# Substitutions in an antibody Fv against a ubiquinone-binding protein

The target is a ubiquinone-binding protein from Alphaproteobacteria: MPRIRVSETLPFSAMQIYDLVIDVEKYPQFLPWCVKARAWDQQPGQFLAELTVSFKGLRESFQTLDVVVPGKKVEINLKSGPFQYLVSTWIFTENNGTTSVDFFIDFKFDSRMKEMIMGPVFSQVSKQMIGAFRKRAQALYGQGGR

The starting Fv, with each chain numbered sequentially and its residues prefixed H: (heavy) or L: (light), is: VH: EVKLEESGGGLVQPGGSMKLSCAASGFTKNDNQRDWVRQSPEKGLEWVAEIESKDPDDAIHYAESVKGRFTVSRDDSKSSVYLQMNSLRAEDTGIYYCSGLIFLYWGQGTLVTVSA VL: QVVLTQSPGIMSASPGEKVTITCSASSSLDFIYWFQQKPGTSPKLWIYSTSKLASGVPARFRGSGSGTSYSLTISRMEAEDAATYYCQQWLEDPTTFGGGTKLEIK

The two are predicted to dock like this:
């Protein structure tokens, strides 16, 4: 059962990183594994999302309920998809112009075939998640933006 | 039942050409990512080429040792992929396997012998 | 490309003996795969994601490692374990295999 927890301090404000994480429909622009993304049913503090992931052209889609606290937290809860379970959180803690970003994910695919193929890839991209958003932030806000 | 079946191997002279086929059955329609892997006593298993599942276009990759000489193609109406091998060399001799879904499934292999 | 170097190339083990096969990568990887092949048959996925056993693989097999160093261990050798084992990676282009380890029963 992959449980992945990574942390990194980024030279951006908590709101800057948070805004990138919740802008789900932009994920295909900078996450090579993500080929399609949509968000809908926006309400105060939550929205629904669907991501389509692809590796070597093999595709899987899943839907989540994302529960958010602006600039502080994003909780990602599975609604549907090829998982027995998926839960993920982002926690942002700003301190003197930088932000400690904590990313957690725990998942299990619902079939052994998908676990053998997609499980390792999904684990790898999950471990690189903060780095992908750092790179996106650098492109959009410039080096060391606030 | 998922099955991959290679065909088209045999004896060929150096500099010659040969086309291998890999027929698939039992796969879900969009699960058509394939690899060609060859095996010889000297080198063991050696990756040769890949064709990704169409998304939206084919992406095809080759080992450096075969680039420019081998071509992969696909015919979805026959659930098949092909390996066109040109300018064959003695070091291309081996058993050629078709593998699918990122090495999860393997065919039985077809022997290619390149000998004068 | 990532070069996978297996050691030893060939070995023998008596029934009940612990067996360890190593796979060294020329650069750091997140995971590797292991394949088992018996003479006259196709390779079979044996261990995926470094440490997870494929379906039907006996519990006496274990995979471990990280970075550049990986291993396959059999806690107690059985006659049916005699085979050639290949480590492999497919995440970094191009896909590469180790040179293989031929495991024989004494």
């Amino acid at each position: 059962m992959p449980r992945i927890r990574v942390s990194e301090t980024l030279p951006f404000s908590a709101m800057q990183i948070y805004d990138l994480v919740i802008d789900v429909e932009k994920y295909p622009q900078f996450l090579p594994w993500c080929v399609k993304a949509r968000a809908w049913d926006q309400q105060p503090g939550q929205f629904l999302a669907e991501l389509t992931v692809s590796f070597k052209g093999l595709r899987e889609s899943f839907q989540t309920l994302d529960v958010v606290v602006p600039g502080k937290k994003v909780e990602i809860n599975l609604k549907s998809g090829p998982f027995q379970y998926l839960v993920s959180t982002w926690i942002f803690t700003e301190n003197n112009g930088t932000t400690s970003v904590d990313f957690f994910i725990d998942f299990k695919f619902d079939s052994r075939m998908k676990e053998m193929i997609m499980g390792p890839v999904f684990s790898q991209v999950s471990k690189q998640m903060i780095g992908a958003f750092r790179k996106r932030a650098q492109a959009l806000y410039g080096q060391g933006g606030r | 039942e998922v099955k991959l079946e290679e065909s088209g191997g045999g004896l060929v002279q150096p500099g010659g050409s040969m086309k291998l086929s890999c027929a698939a059955s039992g796969f879900t329609k969009n699960d058509n990512q394939r690899d060609w892997v060859r095996q010889s006593p000297e080198k063991g298993l050696e990756w040769v080429a890949e064709i990704e599942s169409k998304d939206p276009d084919d992406a095809i990759h080759y080992a450096e040792s075969v680039k420019g000489r081998f071509t992969v193609s696909r015919d979805d109406s026959k659930s098949s992929v092909y390996l066109q091998m040109n300018s064959l060399r003695a070091e291309d001799t081996g058993i050629y396997y078709c593998s699918g879904l990122i090495f999860l499934y393997w065919g039985q292999g077809t022997l290619v012998t390149v000998s004068a | 490309q990532v070069v996978l170097t297996q050691s030893p190339g060939i070995m023998s083990a008596s029934p009940g003996e612990k067996v360890t096969i190593t796979c060294s990568a020329s650069s750091s990887l997140d995971f590797i795969y292991w394949f088992q092949q018996k003479p006259g048959t196709s390779p079979k996925l044996w261990i995926y994601s470094t440490s997870k056993l494929a379906s039907g693989v006996p519990a006496r097999f274990r995979g471990s490692g990280s970075g550049t160093s990986y291993s396959l261990t059999i806690s107690r050798m059985e006659a049916e374990d005699a085979a050639t084992y290949y480590c492999q990676q497919w995440l970094e282009d191009p896909t590469t295999f180790g040179g293989g380890t031929k495991l024989e029963i004494k």

Every structure here is a prediction, and every statement about binding is inferred from those models rather than measured.

## H:S53G

H:S53G is probably neutral for predicted binding. In CDR-H2, H:S53 makes a backbone-to-backbone hydrogen bond with target K56 and rests against G57 and L58. Glycine keeps none of this, but contacts shift elsewhere, and a new salt bridge from H:D35 to K56 may help compensate. The starting design remains the baseline.

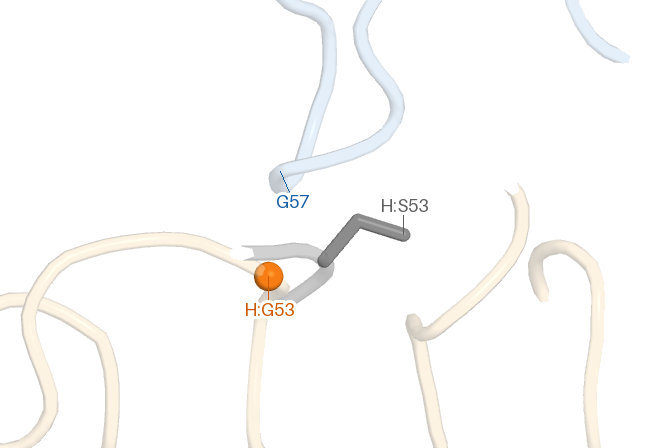
H:S53G near target G57, with the old binder overlaid on the new pose, the old side chain gray, the new residue orange and the target blue. Dashes in these pictures mark polar contacts in a single prediction; the discussion ignores those that don't recur across predictions.

## H:E50S and H:Y105D

This variant is predicted to bind far less tightly than the baseline and is dropped. H:E50 in CDR-H2 forms a salt bridge with target K56, while H:Y105 in CDR-H3 lies against M113. With both replaced, the model cannot place the binder reliably. Losing the charge pair or putting an acid beside methionine could each be responsible.

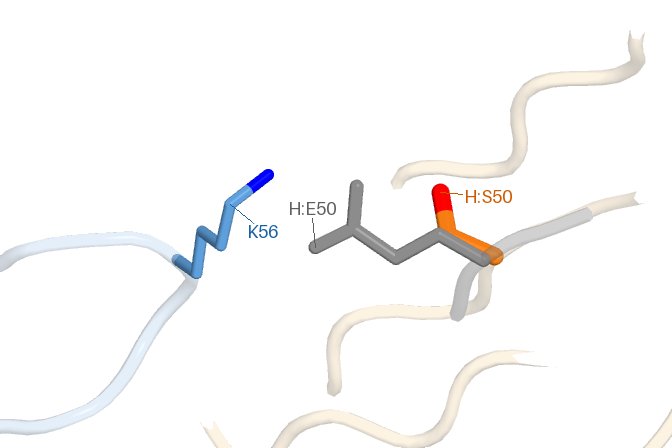
H:E50S beside target K56, with the variant overlaid on the earlier pose.

## H:Q33Y

On this prediction, H:Q33Y would make binding much weaker. The CDR-H1 glutamine sits against target L58, and the tyrosine variant has no dependable docking position. The rigid ring may need more room than this spot offers, so glutamine stays.

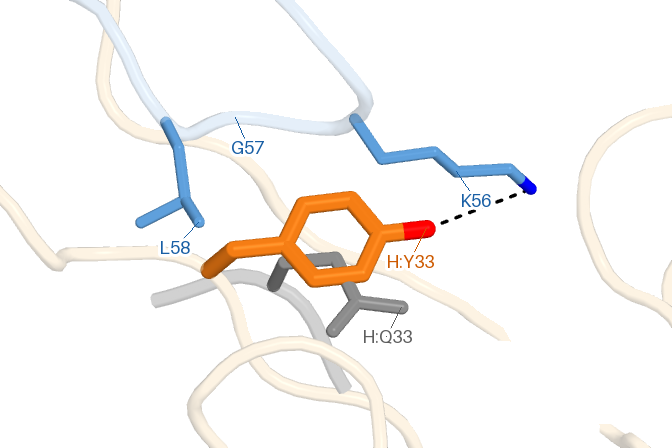
H:Q33Y with target K56, G57 and L58.

## H:S53R

With H:S53R, the complex is expected to form far less readily. Serine lies close enough to target K56 for their backbones to hydrogen bond, whereas arginine leaves the pose unresolved. A long, positive side chain plausibly crowds this loop or repels the lysine. The baseline is unchanged.

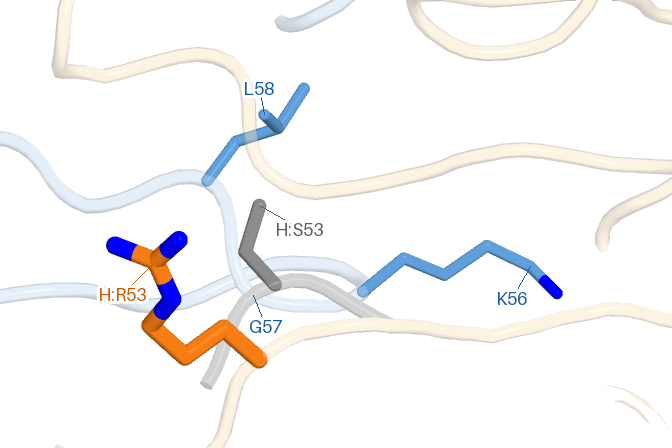
H:S53R with target K56, G57 and L58.

## H:L101V and L:Y48R

Together, H:L101V and L:Y48R give a much worse predicted binder and are discarded. H:L101 in CDR-H3 touches target L58 and I117, and framework residue L:Y48 covers M116. No trustworthy pose emerges for the variant. Valine shortens one hydrophobic contact and arginine brings charge to another, but their effects cannot be separated.

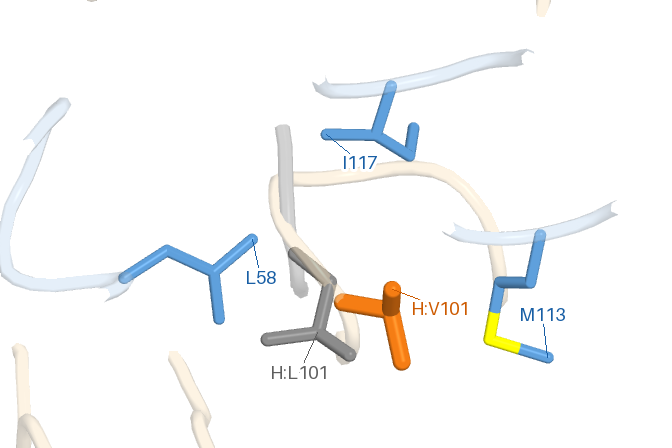
H:L101V with target L58, M113 and I117.

## H:S53A

The H:S53A variant is predicted to bind more tightly and becomes the baseline. Alanine keeps serine's backbone hydrogen bond to target K56 and its packing against G57 and L58, so the contacts alone do not explain the gain. One reading fits all the substitutions here: a methyl group suits a snug site without a hydroxyl to satisfy, glycine offers less to pack, and arginine is too big.

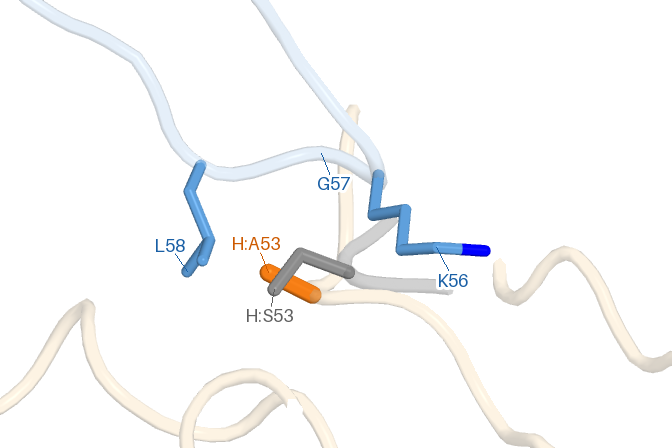
H:S53A with target K56, G57 and L58.

## H:E52Q and H:L104H

According to the model, this pair would weaken binding greatly, and neither substitution is kept. H:E52 in CDR-H2 lies against target K56, and H:L104 in CDR-H3 meets M113 and I117. The variant cannot be docked with confidence. Removing a negative charge near lysine may hurt, as may placing polar histidine on a hydrophobic surface.

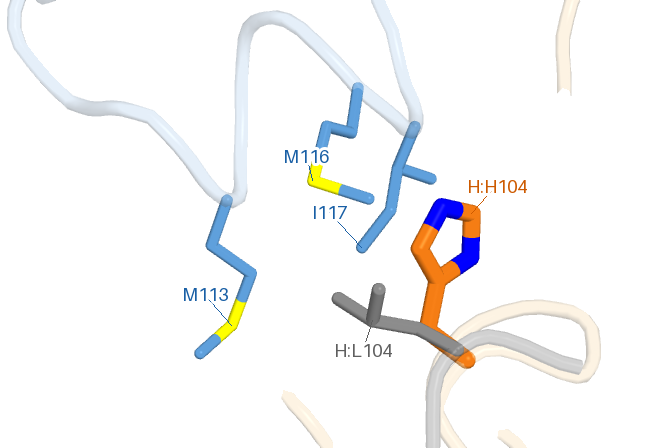
H:L104H with target M113, M116 and I117.

## L:D30N

After L:D30N, the complex is predicted to form about as readily as before. The CDR-L1 aspartate touches target Q124, and asparagine keeps that contact while adding a hydrogen bond to it. Such a bond may do little more than replace one with water. Aspartate stays.

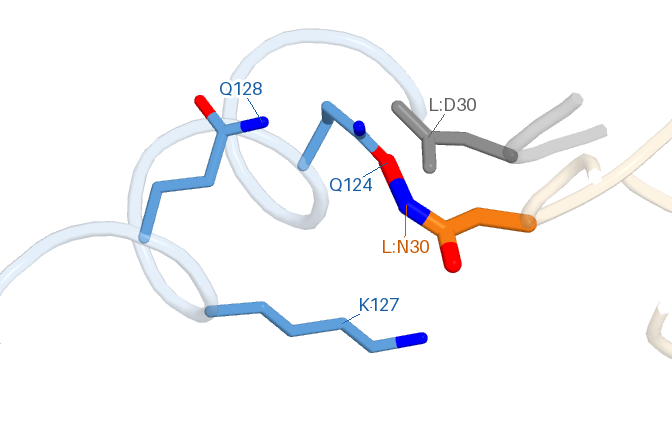
L:D30N with target Q124, K127 and Q128.

## L:W90N

L:W90N is probably a neutral change in modelled affinity. The CDR-L3 tryptophan rests on target F55 and V121, while asparagine makes no lasting contact. Other binder contacts with M116, I117 and P120 also disappear. The contacts do not explain why these losses cost so little, and the baseline keeps tryptophan.

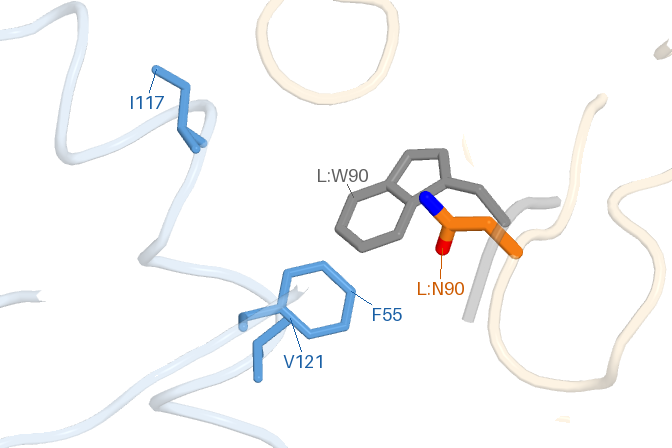
L:W90N with target F55, I117 and V121.

## H:L104I

The H:L104I variant is expected to bind about as tightly as the baseline. Leucine contacts target M113 and I117, while isoleucine contacts M116 and I117, and light-chain contacts with P120 and Q124 drop away. Either aliphatic shape seems to suit this hydrophobic helical face. Leucine is retained.

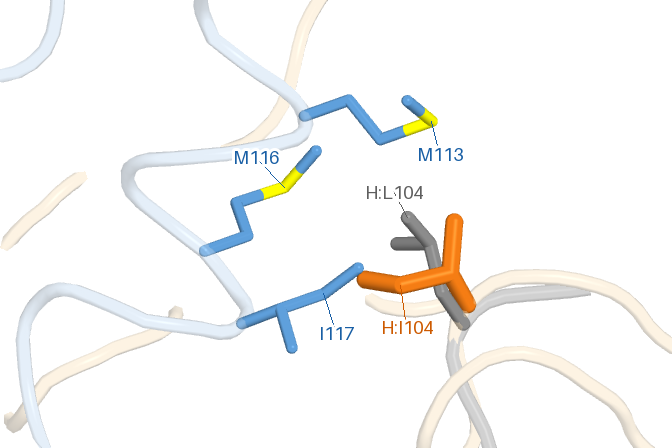
H:L104I with target M113, M116 and I117.

## L:K52R

On this prediction, L:K52R would leave binding essentially unchanged. Lysine and arginine at this CDR-L2 position both form a salt bridge with target E115, which suggests that either positive group will serve. The baseline keeps lysine.

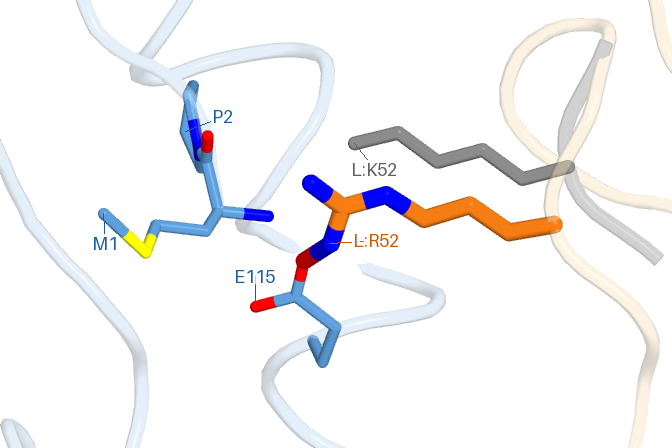
L:K52R with target M1, P2 and E115.

## H:T28S and L:F31V

With H:T28S and L:F31V, the complex is predicted to form more readily, and both join the baseline. Neither threonine nor serine at the CDR-H1 position holds a contact with the target. In CDR-L1, valine touches target P120 just as phenylalanine does.

The surrounding packing shifts. L:W90 gains target I117 and L:L91 gains V121, while H:L101 and H:L104 lose I117 and L:D30 loses Q124. The smaller valine may let CDR-L3 settle against the helix, though no variant isolates either substitution.

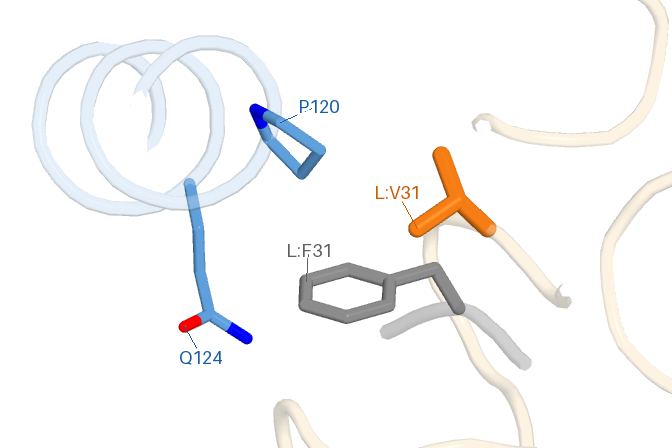
L:F31V with target P120 and Q124.

## L:S55D and L:L91Y

L:S55D with L:L91Y makes a worse predicted binder, so the baseline stands. In CDR-L2, serine only grazes target R112, whereas aspartate forms a salt bridge with it and also touches M116. In CDR-L3, leucine sits on P120 and V121, but tyrosine meets Q124 instead.

Elsewhere, L:V31 loses P120, L:Y33 loses its hydrogen bond to the M116 backbone, and I117 trades H:I102 for H:L101 and H:L104. Disturbed packing along the helix may outweigh the new salt bridge, although either substitution could be the cause.

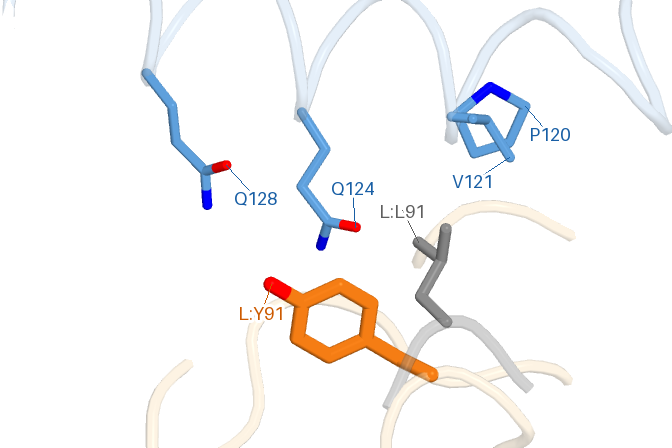
L:L91Y with target P120, V121, Q124 and Q128.

## H:L101M and L:D30R

In the model, these substitutions would make binding weaker, and they are not carried forward. Methionine in CDR-H3 keeps leucine's contact with target L58 and also reaches I117. L:D30 forms a salt bridge with K127 in the current baseline, while arginine lies against Q124 and K127, bringing like charges together. Repulsion is a plausible cause, but the methionine's share is unknown.

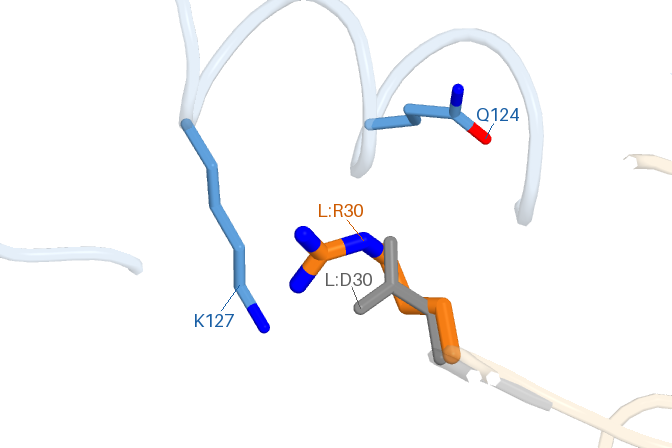
L:D30R with target Q124 and K127.

## L:Y33R

The L:Y33R variant is predicted to bind more tightly than the baseline and replaces it. Like tyrosine, arginine at this CDR-L1 position hydrogen bonds to the backbone of target M116. H:L104 moves from M113 to M116 and I117, and L:W90 gains P120. Arginine is a flexible donor well suited to a backbone carbonyl, and it may hold that bond while letting its neighbors pack better.

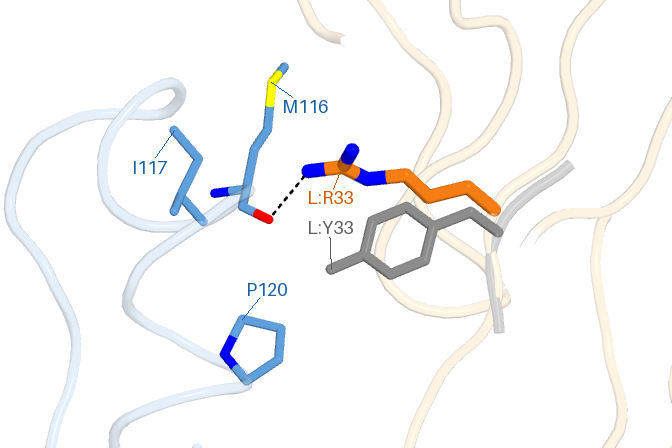
L:Y33R with target M116, I117 and P120.

## The final design

The best design overall carries H:T28S, H:S53A, L:F31V and L:Y33R. Its interface is modelled with confidence, and it is predicted to bind far better than the start.

Its sequence is: VH: EVKLEESGGGLVQPGGSMKLSCAASGFSKNDNQRDWVRQSPEKGLEWVAEIEAKDPDDAIHYAESVKGRFTVSRDDSKSSVYLQMNSLRAEDTGIYYCSGLIFLYWGQGTLVTVSA VL: QVVLTQSPGIMSASPGEKVTITCSASSSLDVIRWFQQKPGTSPKLWIYSTSKLASGVPARFRGSGSGTSYSLTISRMEAEDAATYYCQQWLEDPTTFGGGTKLEIK

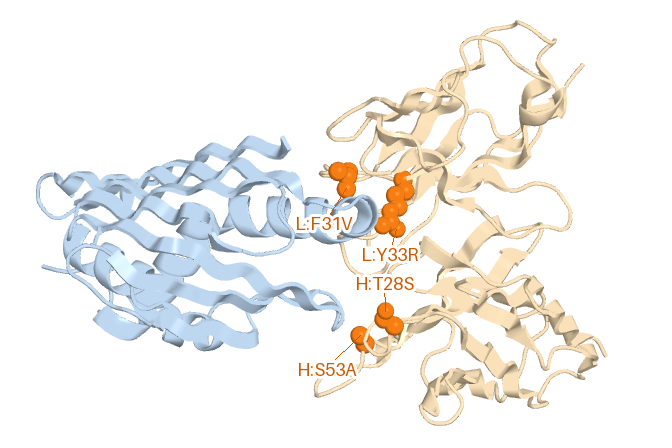
The final complex, with the target pale blue, the binder pale orange and side chains that differ from the start shown as orange spheres.

## What this target wants from a binder

Around target residues F55 to R59, the predictions favor a close fit with acidic partners. H:E50 and L:D93 pair with K56, and H:D55 pairs with R59. Small H:A53 bonds backbone to backbone with K56, while H:Q33, H:L101 and H:I102 cover L58.

Along the helical face from M116 to V121, they favor hydrophobic side chains, supplied by H:I102, H:L104, L:V31, L:L45, L:Y48, L:W90 and L:L91, with L:R33 bonding to the target backbone. There is some latitude, since H:L104I and even L:W90N are about neutral. Complementary charges flank this face, with L:K52 opposite target E115 and L:D30 opposite K127.

The predictions most clearly disfavor bulky replacements beside the K56 loop, as in H:Q33Y and H:S53R. Paired substitutions also suggest, less certainly, keeping the acids near K56, the hydrophobic character of H:L104 and L:Y48, and the leucine at L:L91, and avoiding positive charge next to K127. An added hydrogen bond or salt bridge does not by itself ensure tighter predicted binding.